# Redesigning a nanobody against a CdiI immunity protein

Our target is the CdiI immunity protein domain-containing protein from Pelomonas sp. Root1217.

Target sequence: MKPESSYLASLGELATLKSTIGGWYHQDAYLDFETDDDIWRSIVEGRDGDEMRRLTAQIVDLLLREDHEVLGLWNTHAHSHRLDDANEAREFFGAMLKFFKGAAK

Starting nanobody, numbered sequentially along the chain: EVQLVESGGGLVQPGGSLRLSCAASGRTLSDDFMGWYRQAPGKGRELVAGIFSLFGLIGYADSVKGRFTISRDNAKNTLYLQMNSLRPEDTAVYYCAFASIDLSSNTFRIYRYWGQGTLVTVSS

Predicted structure:
Amino acid sequence: MKPESSYLASLGELATLKSTIGGWYHQDAYLDFETDDDIWRSIVEGRDGDEMRRLTAQIVDLLLREDHEVLGLWNTHAHSHRLDDANEAREFFGAMLKFFKGAAK
Amino acid sequence: EVQLVESGGGLVQPGGSLRLSCAASGRTLSDDFMGWYRQAPGKGRELVAGIFSLFGLIGYADSVKGRFTISRDNAKNTLYLQMNSLRPEDTAVYYCAFASIDLSSNTFRIYRYWGQGTLVTVSS
Repeated sequence: MKPESSYLASLGELATLKSTIGGWYHQDAYLDFETDDDIWRSIVEGRDGDEMRRLTAQIVDLLLREDHEVLGLWNTHAHSHRLDDANEAREFFGAMLKFFKGAAK
Repeated sequence: EVQLVESGGGLVQPGGSLRLSCAASGRTLSDDFMGWYRQAPGKGRELVAGIFSLFGLIGYADSVKGRFTISRDNAKNTLYLQMNSLRPEDTAVYYCAFASIDLSSNTFRIYRYWGQGTLVTVSS
């Protein structure tokens, strides 16, 4: 099944999430960082509080969507590697969300 | 079983107001997220307002910020969306969504519930 449209409003377009994935999961991400925790820490350090709140909300929104949208967001915007199934993508974004929750004050 | 029923949609002139309601029936659930989505004809579904209780956060899409207010009444198990200063571009079917998000332990689990929608038309 194909998504009816790729159009998204600012919160529902997931623009902050897309730019974050594209910017931090570049082709050399794992040369610059040893672990995903290191990347996620860098994201927290590189975003202000409003951006982090928006990012966190967008991850929740993504995780409410269908499997192909979750997998597709990663595979379209990450340049470091592809993921092969939606469960893997959901677990990745879930772990990211958990990390950001622990970093929020 | 949880069932969500939206109401309060209708036809309104630009600049007008509407209040949407989303009544949840069935078991009381942990509501880590409660939100309103909308879908205009030929467009994708978009989140317009959310209560992200997991993070103590309320968020709004930029296009509705300052005009829409999300709120809940726990005693009535009901989510509301107050829509003011309505514009023709707000025309859409509005859906409520509830979610329980389990971040404990080694597994990630999410339980999602959607309503059937209520139509809002903003037109002269």

Every structure and every effect on binding we discuss comes from computation, not from experiment.

## Round 1: F55M+R112F

Our model suggests that F55M+R112F hinders recognition of the target. In the parent, our best design so far, F55 in CDR2 rests against target T56, L97 and K101. Methionine keeps only T56 of these, adding a backbone hydrogen bond to target R53. In CDR3, R112 hydrogen-bonds to the backbone of target L64 and R65, which phenylalanine's ring cannot do. Either loss could matter, and we keep the parent.

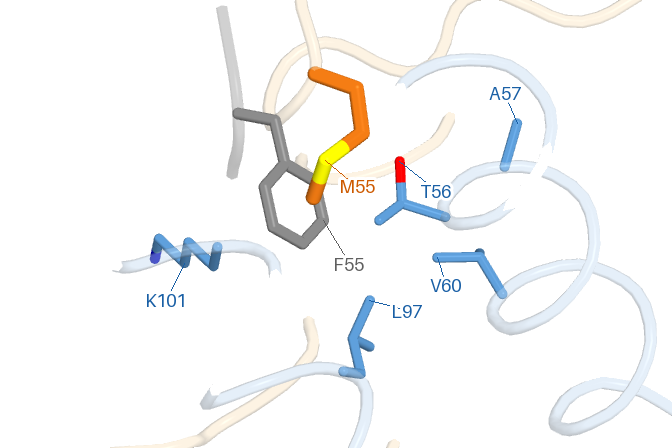
F55M near target T56, L97 and K101, with the old side chain gray, the new one orange and target residues blue. These views use one predicted model apiece and draw its polar contacts as dashes; the text counts only contacts that most of the models share.

## Round 2: L57V

Between the parent and the L57V variant, neither is predicted to be the better binder. Leucine at this CDR2 position touches target R53, and the shorter valine touches both R53 and A57. Binder I58 and Y60 gain backbone hydrogen bonds to target A9, while binder S105 loses one to target K98. Gains and losses may simply cancel, and the parent stays.

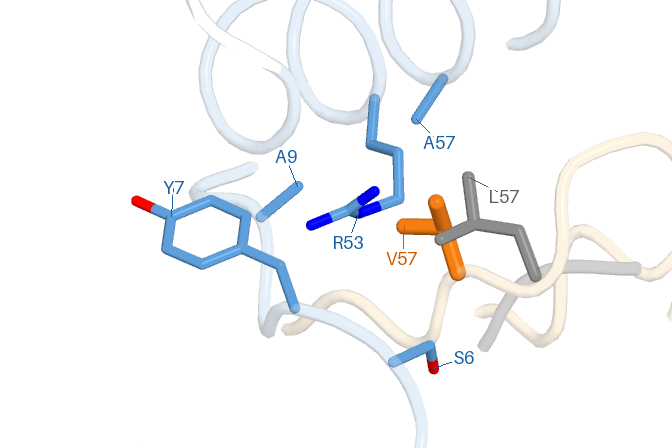
L57V with target R53, A57 and A9.

## Round 3: F52L+R112K

The F52L+R112K variant's predicted affinity for the target decreases. In the parent, the ring of F52 in CDR2 covers target A57 and V60. Leucine offers less surface, and lysine keeps R112's charge but has fewer hydrogen-bond donors. The variant cannot be placed reliably on the target, so we cannot tell which contacts survive. We carry neither change forward.

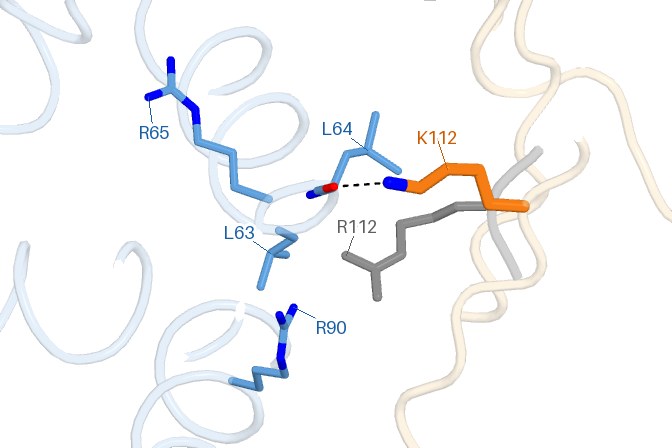
R112K with target L63, L64, R65 and R90.

## Round 4: L57Y

With L57Y, predicted affinity improves over the parent. Tyrosine keeps leucine's contact with target R53 and adds hydrogen bonds to the R53 backbone and to target T56. A long ring tipped with a hydroxyl plausibly suits this partly polar stretch of helix. The nanobody also shifts, giving up contacts with target S10 and L11. This variant becomes the parent.

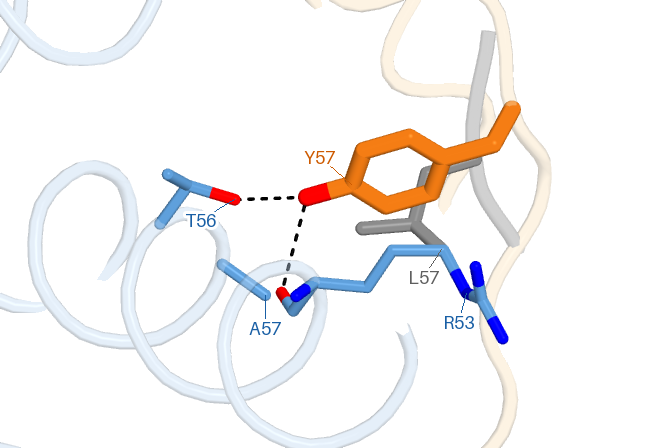
L57Y with target R53, T56 and A57.

## Round 5: F55Y+L103R

Our model suggests that F55Y+L103R severely hinders recognition. The parent's L103, in CDR3, lies against target K98 and makes a backbone hydrogen bond with it. Arginine would bring a positive charge beside that lysine, while tyrosine at binder position 55 would bring a hydroxyl toward target L97. Both are possible liabilities, but the model finds no dependable binding arrangement to check them against. The parent stays.

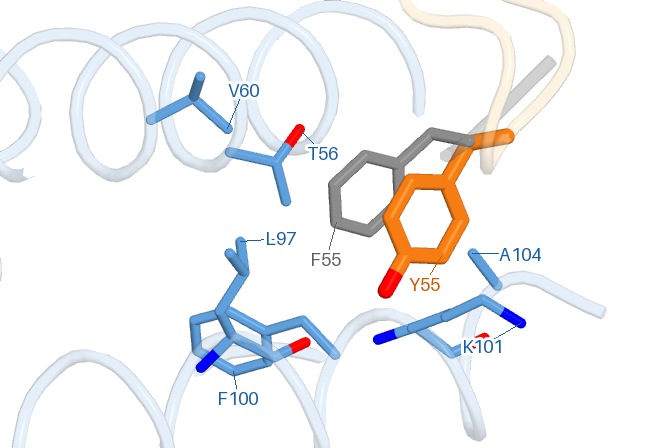
F55Y laid onto the parent's pose, near target T56, V60, L97 and K101.

## Round 6: F33Y

Of the parent and the F33Y variant, the better predicted binder is the parent, so we keep it. F33, in CDR1, sits on target V60 and L64. Tyrosine touches the same pair, although the nanobody shifts. The contacts alone don't explain the drop; perhaps a hydroxyl is awkward to accommodate on such a hydrophobic patch.

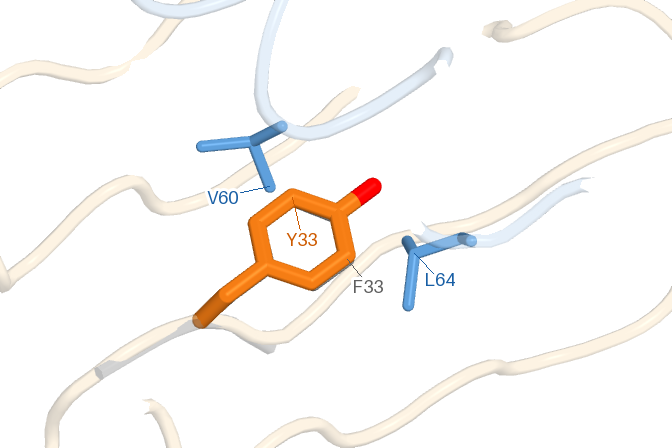
F33Y with target V60 and L64.

## Round 7: F52D+L103H

The F52D+L103H variant's predicted affinity falls sharply. Aspartate puts a small, charged group where the binder's ring covered target A57 and V60, and burying a charge is generally costly. Histidine replaces a nonpolar neighbor of target K98 with a polar one. The modelled complex is too uncertain to assign blame, and we drop both changes.

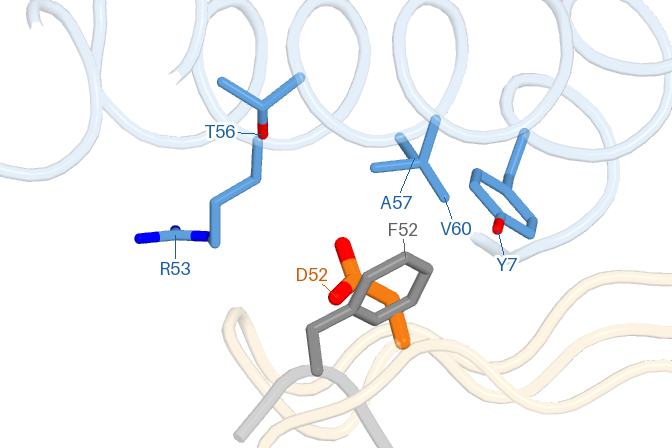
F52D with target T56, A57 and V60.

## Round 8: L54F+L103Y

For L54F+L103Y, predicted affinity is diminished relative to the parent. Phenylalanine at position 54 in CDR2 touches target K101, just as leucine does. Y103 keeps the contact and backbone hydrogen bond with target K98 and also reaches K101. Yet binder I101 loses touch with target V60, so the two larger rings may disturb packing nearby. We stay with the parent.

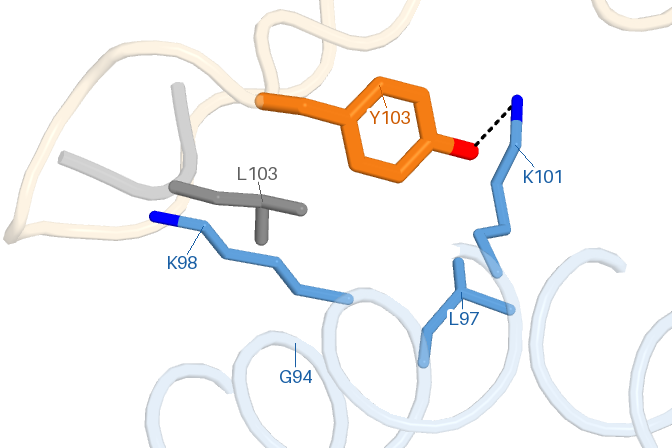
L103Y with target L97, K98 and K101.

## Round 9: L54P

Our model suggests that L54P strongly hinders recognition. Leucine leans on target K101, whereas proline only grazes it. As the nanobody shifts, its F33 loses target V60, and its framework residue Y37 loses both a hydrogen bond to target D61 and contact with L64. A new salt bridge from binder D32 to target K101 does not make up the difference. Proline's restricted backbone may reshape CDR2, and we leave it behind.

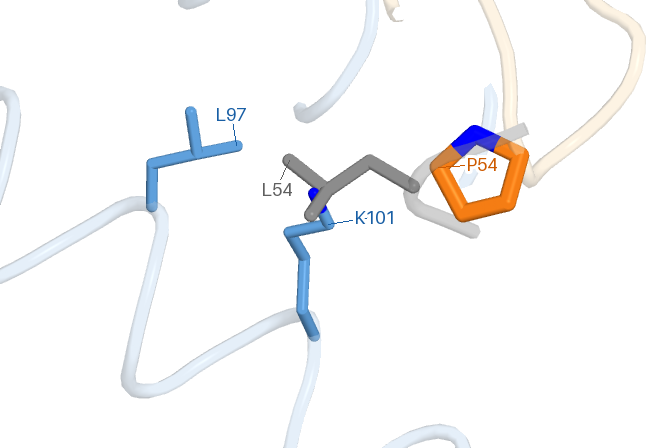
L54P with target L97 and K101.

## Round 10: F33I+I110A

Of the parent and the F33I+I110A variant, the parent is the better predicted binder by far, and it stays. Its F33 covers target V60 and L64, while I110 in CDR3 covers target L63 and L64. Shrinking both probably leaves this hydrophobic patch poorly filled, though the variant yields no trustworthy complex to inspect.

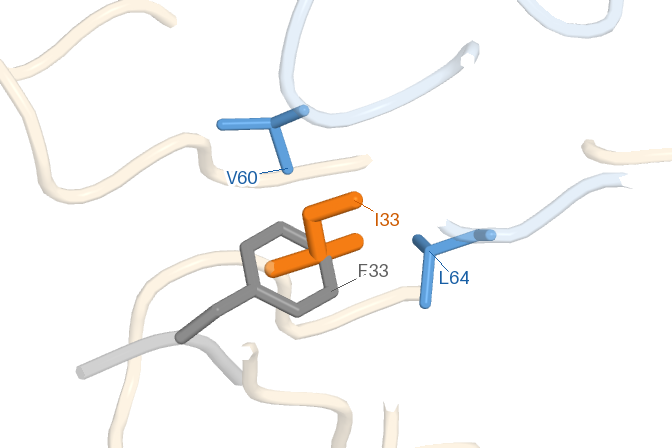
F33I with target V60 and L64.

## Round 11: F33L

The F33L variant's predicted affinity drops steeply. Leucine keeps target L64 but loses V60, the nanobody shifts, and its Y37 lets go of target D61 and L64. Since a single change does this, we can infer that hydrophobicity alone is not enough here: phenylalanine's broad, flat ring seems to help seat the binder. We keep F33.

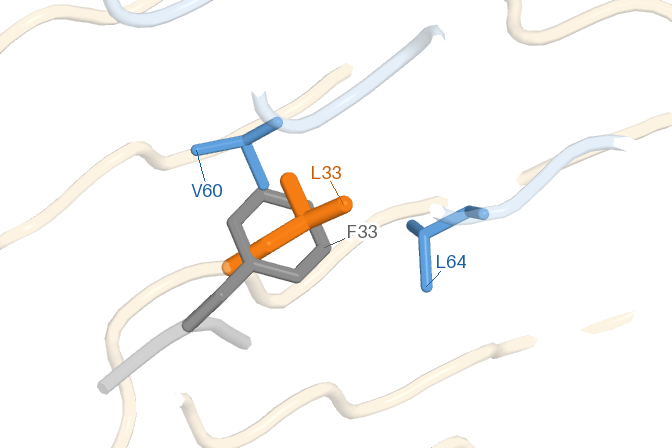
F33L with target V60 and L64.

## Round 12: T107N+R112M

With T107N+R112M, predicted affinity is lower than the parent's. Asparagine in CDR3 makes fuller contact with target E91 than threonine does. Methionine still touches target L64 but lacks arginine's hydrogen bonds to the target backbone. The nanobody shifts, with F33 leaving target V60 and Y37 leaving target D61 and L64. We cannot separate the two changes, and neither goes forward.

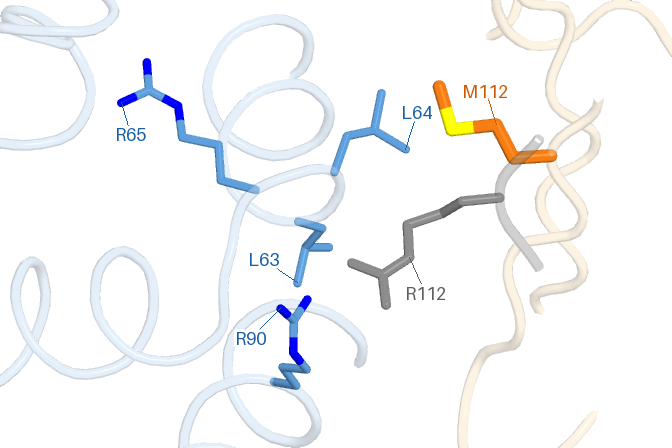
R112M with target L63, L64, R65 and R90.

## Round 13: F55P

Our model suggests that F55P hinders recognition. Proline keeps target T56 and trades phenylalanine's contacts with L97 and K101 for R53 and A57. Again the binder moves, its F33 losing target V60 and its Y37 losing target D61 and L64. That echoes L54P, so the trouble may be proline's backbone constraint more than the missing ring. The parent stays.

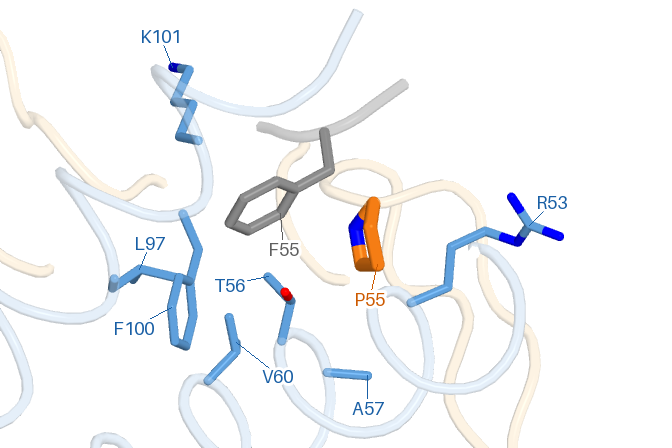
F55P with target R53, T56, A57, L97 and K101.

## Round 14: I110M

Of the parent and the I110M variant, the better predicted binder is the variant. Both side chains touch target L63 and L64, so the contacts give no obvious reason. Methionine is longer, unbranched and more flexible, and may settle more snugly against the two leucines. M110 joins Y57 in the new parent.

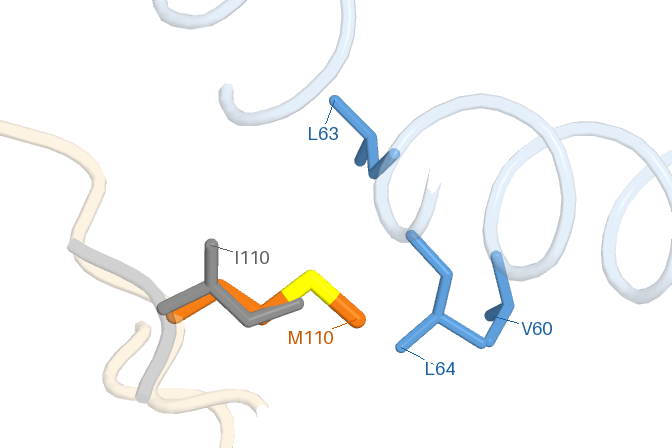
I110M with target V60, L63 and L64.

## Round 15: R112F

The R112F variant's predicted affinity decreases. This time we see the change alone. Phenylalanine keeps the contact with target L64 and removes a positive charge near target R90, but it forfeits the hydrogen bonds to the backbone of L64 and R65. Those bonds apparently outweigh any repulsion, so we keep arginine.

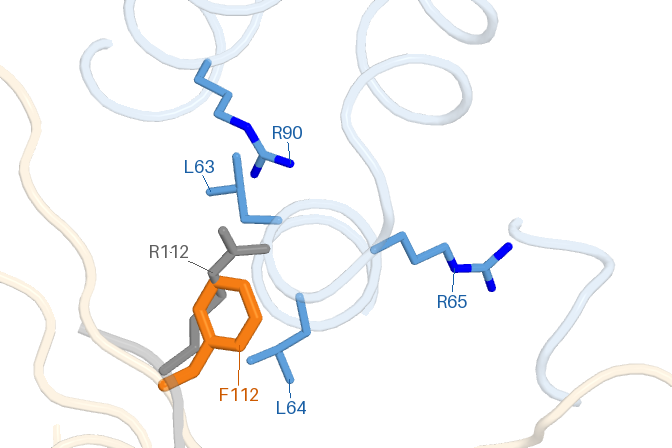
R112F with target L63, L64, R65 and R90.

## Round 16: L54I+F55V

With L54I+F55V, predicted affinity improves over the parent. In this parent, L54 touches target L97 and makes a backbone hydrogen bond to K101; isoleucine simply rests against K101. Valine keeps only target T56 of F55's partners. The nanobody shifts, so that its R45 gains a backbone hydrogen bond to target R65, while its Y57 loses its hydrogen bonds and gains contact with target R54.

The contacts don't clearly account for the improvement. Two compact, branched side chains may let the binder seat better, but we cannot credit either one alone. Both go forward.

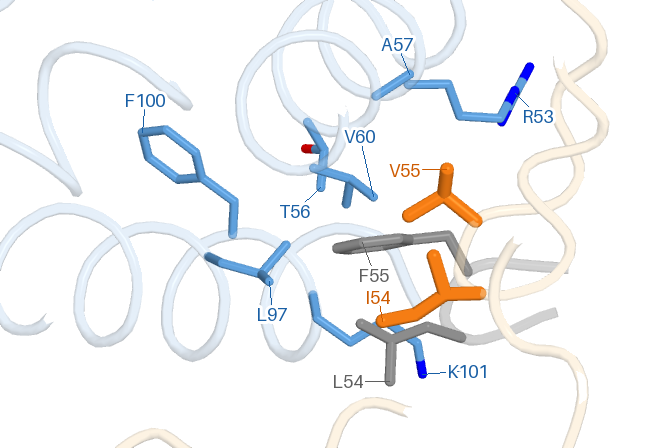
L54I+F55V with target T56, L97 and K101.

## What this target wants from a binder

Our best design carries L54I+F55V+L57Y+I110M and is predicted to bind far better than the starting nanobody, in a confidently modelled complex.

Final sequence: EVQLVESGGGLVQPGGSLRLSCAASGRTLSDDFMGWYRQAPGKGRELVAGIFSIVGYIGYADSVKGRFTISRDNAKNTLYLQMNSLRPEDTAVYYCAFASIDLSSNTFRMYRYWGQGTLVTVSS

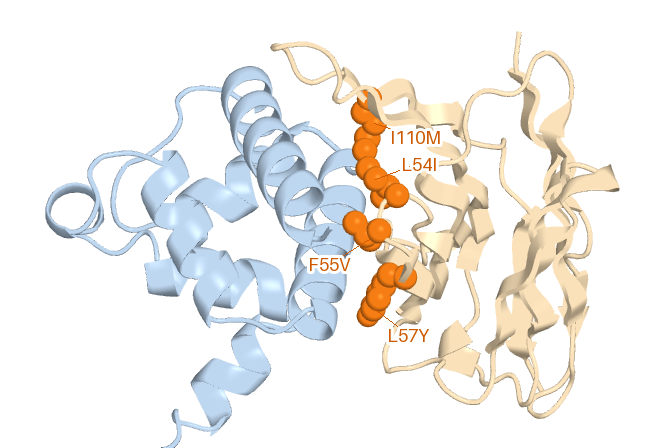
The final complex, with the target pale blue, the binder pale orange and the side chains that differ from the start as orange spheres.

The predictions favor thorough nonpolar coverage of the target's helical patch at V60, L63 and L64. On the binder, that means phenylalanine at 33 and methionine at 110, supported by F52, I101 and F108. F52 is replaced only alongside other changes, so the case for it is less direct.

Around that core, they favor hydrogen bonds from binder Y37 to target D61, from binder R112 to the target backbone near R65, and from the backbone of binder L103 and S105 to target K98. In CDR2, they favor isoleucine and valine together at 54 and 55, and tyrosine at 57 against target R53, even though its hydrogen bonds do not persist.

The predictions argue against proline at binder positions 54 or 55, a smaller or hydroxyl-bearing side chain at 33, and a nonpolar replacement for R112. More tentatively, they discourage polar or aromatic replacements for L103. Above all, watch the whole interface: every modelled shift that pulls binder Y37 away from target D61 and L64 comes with weaker predicted binding, whatever contacts it gains.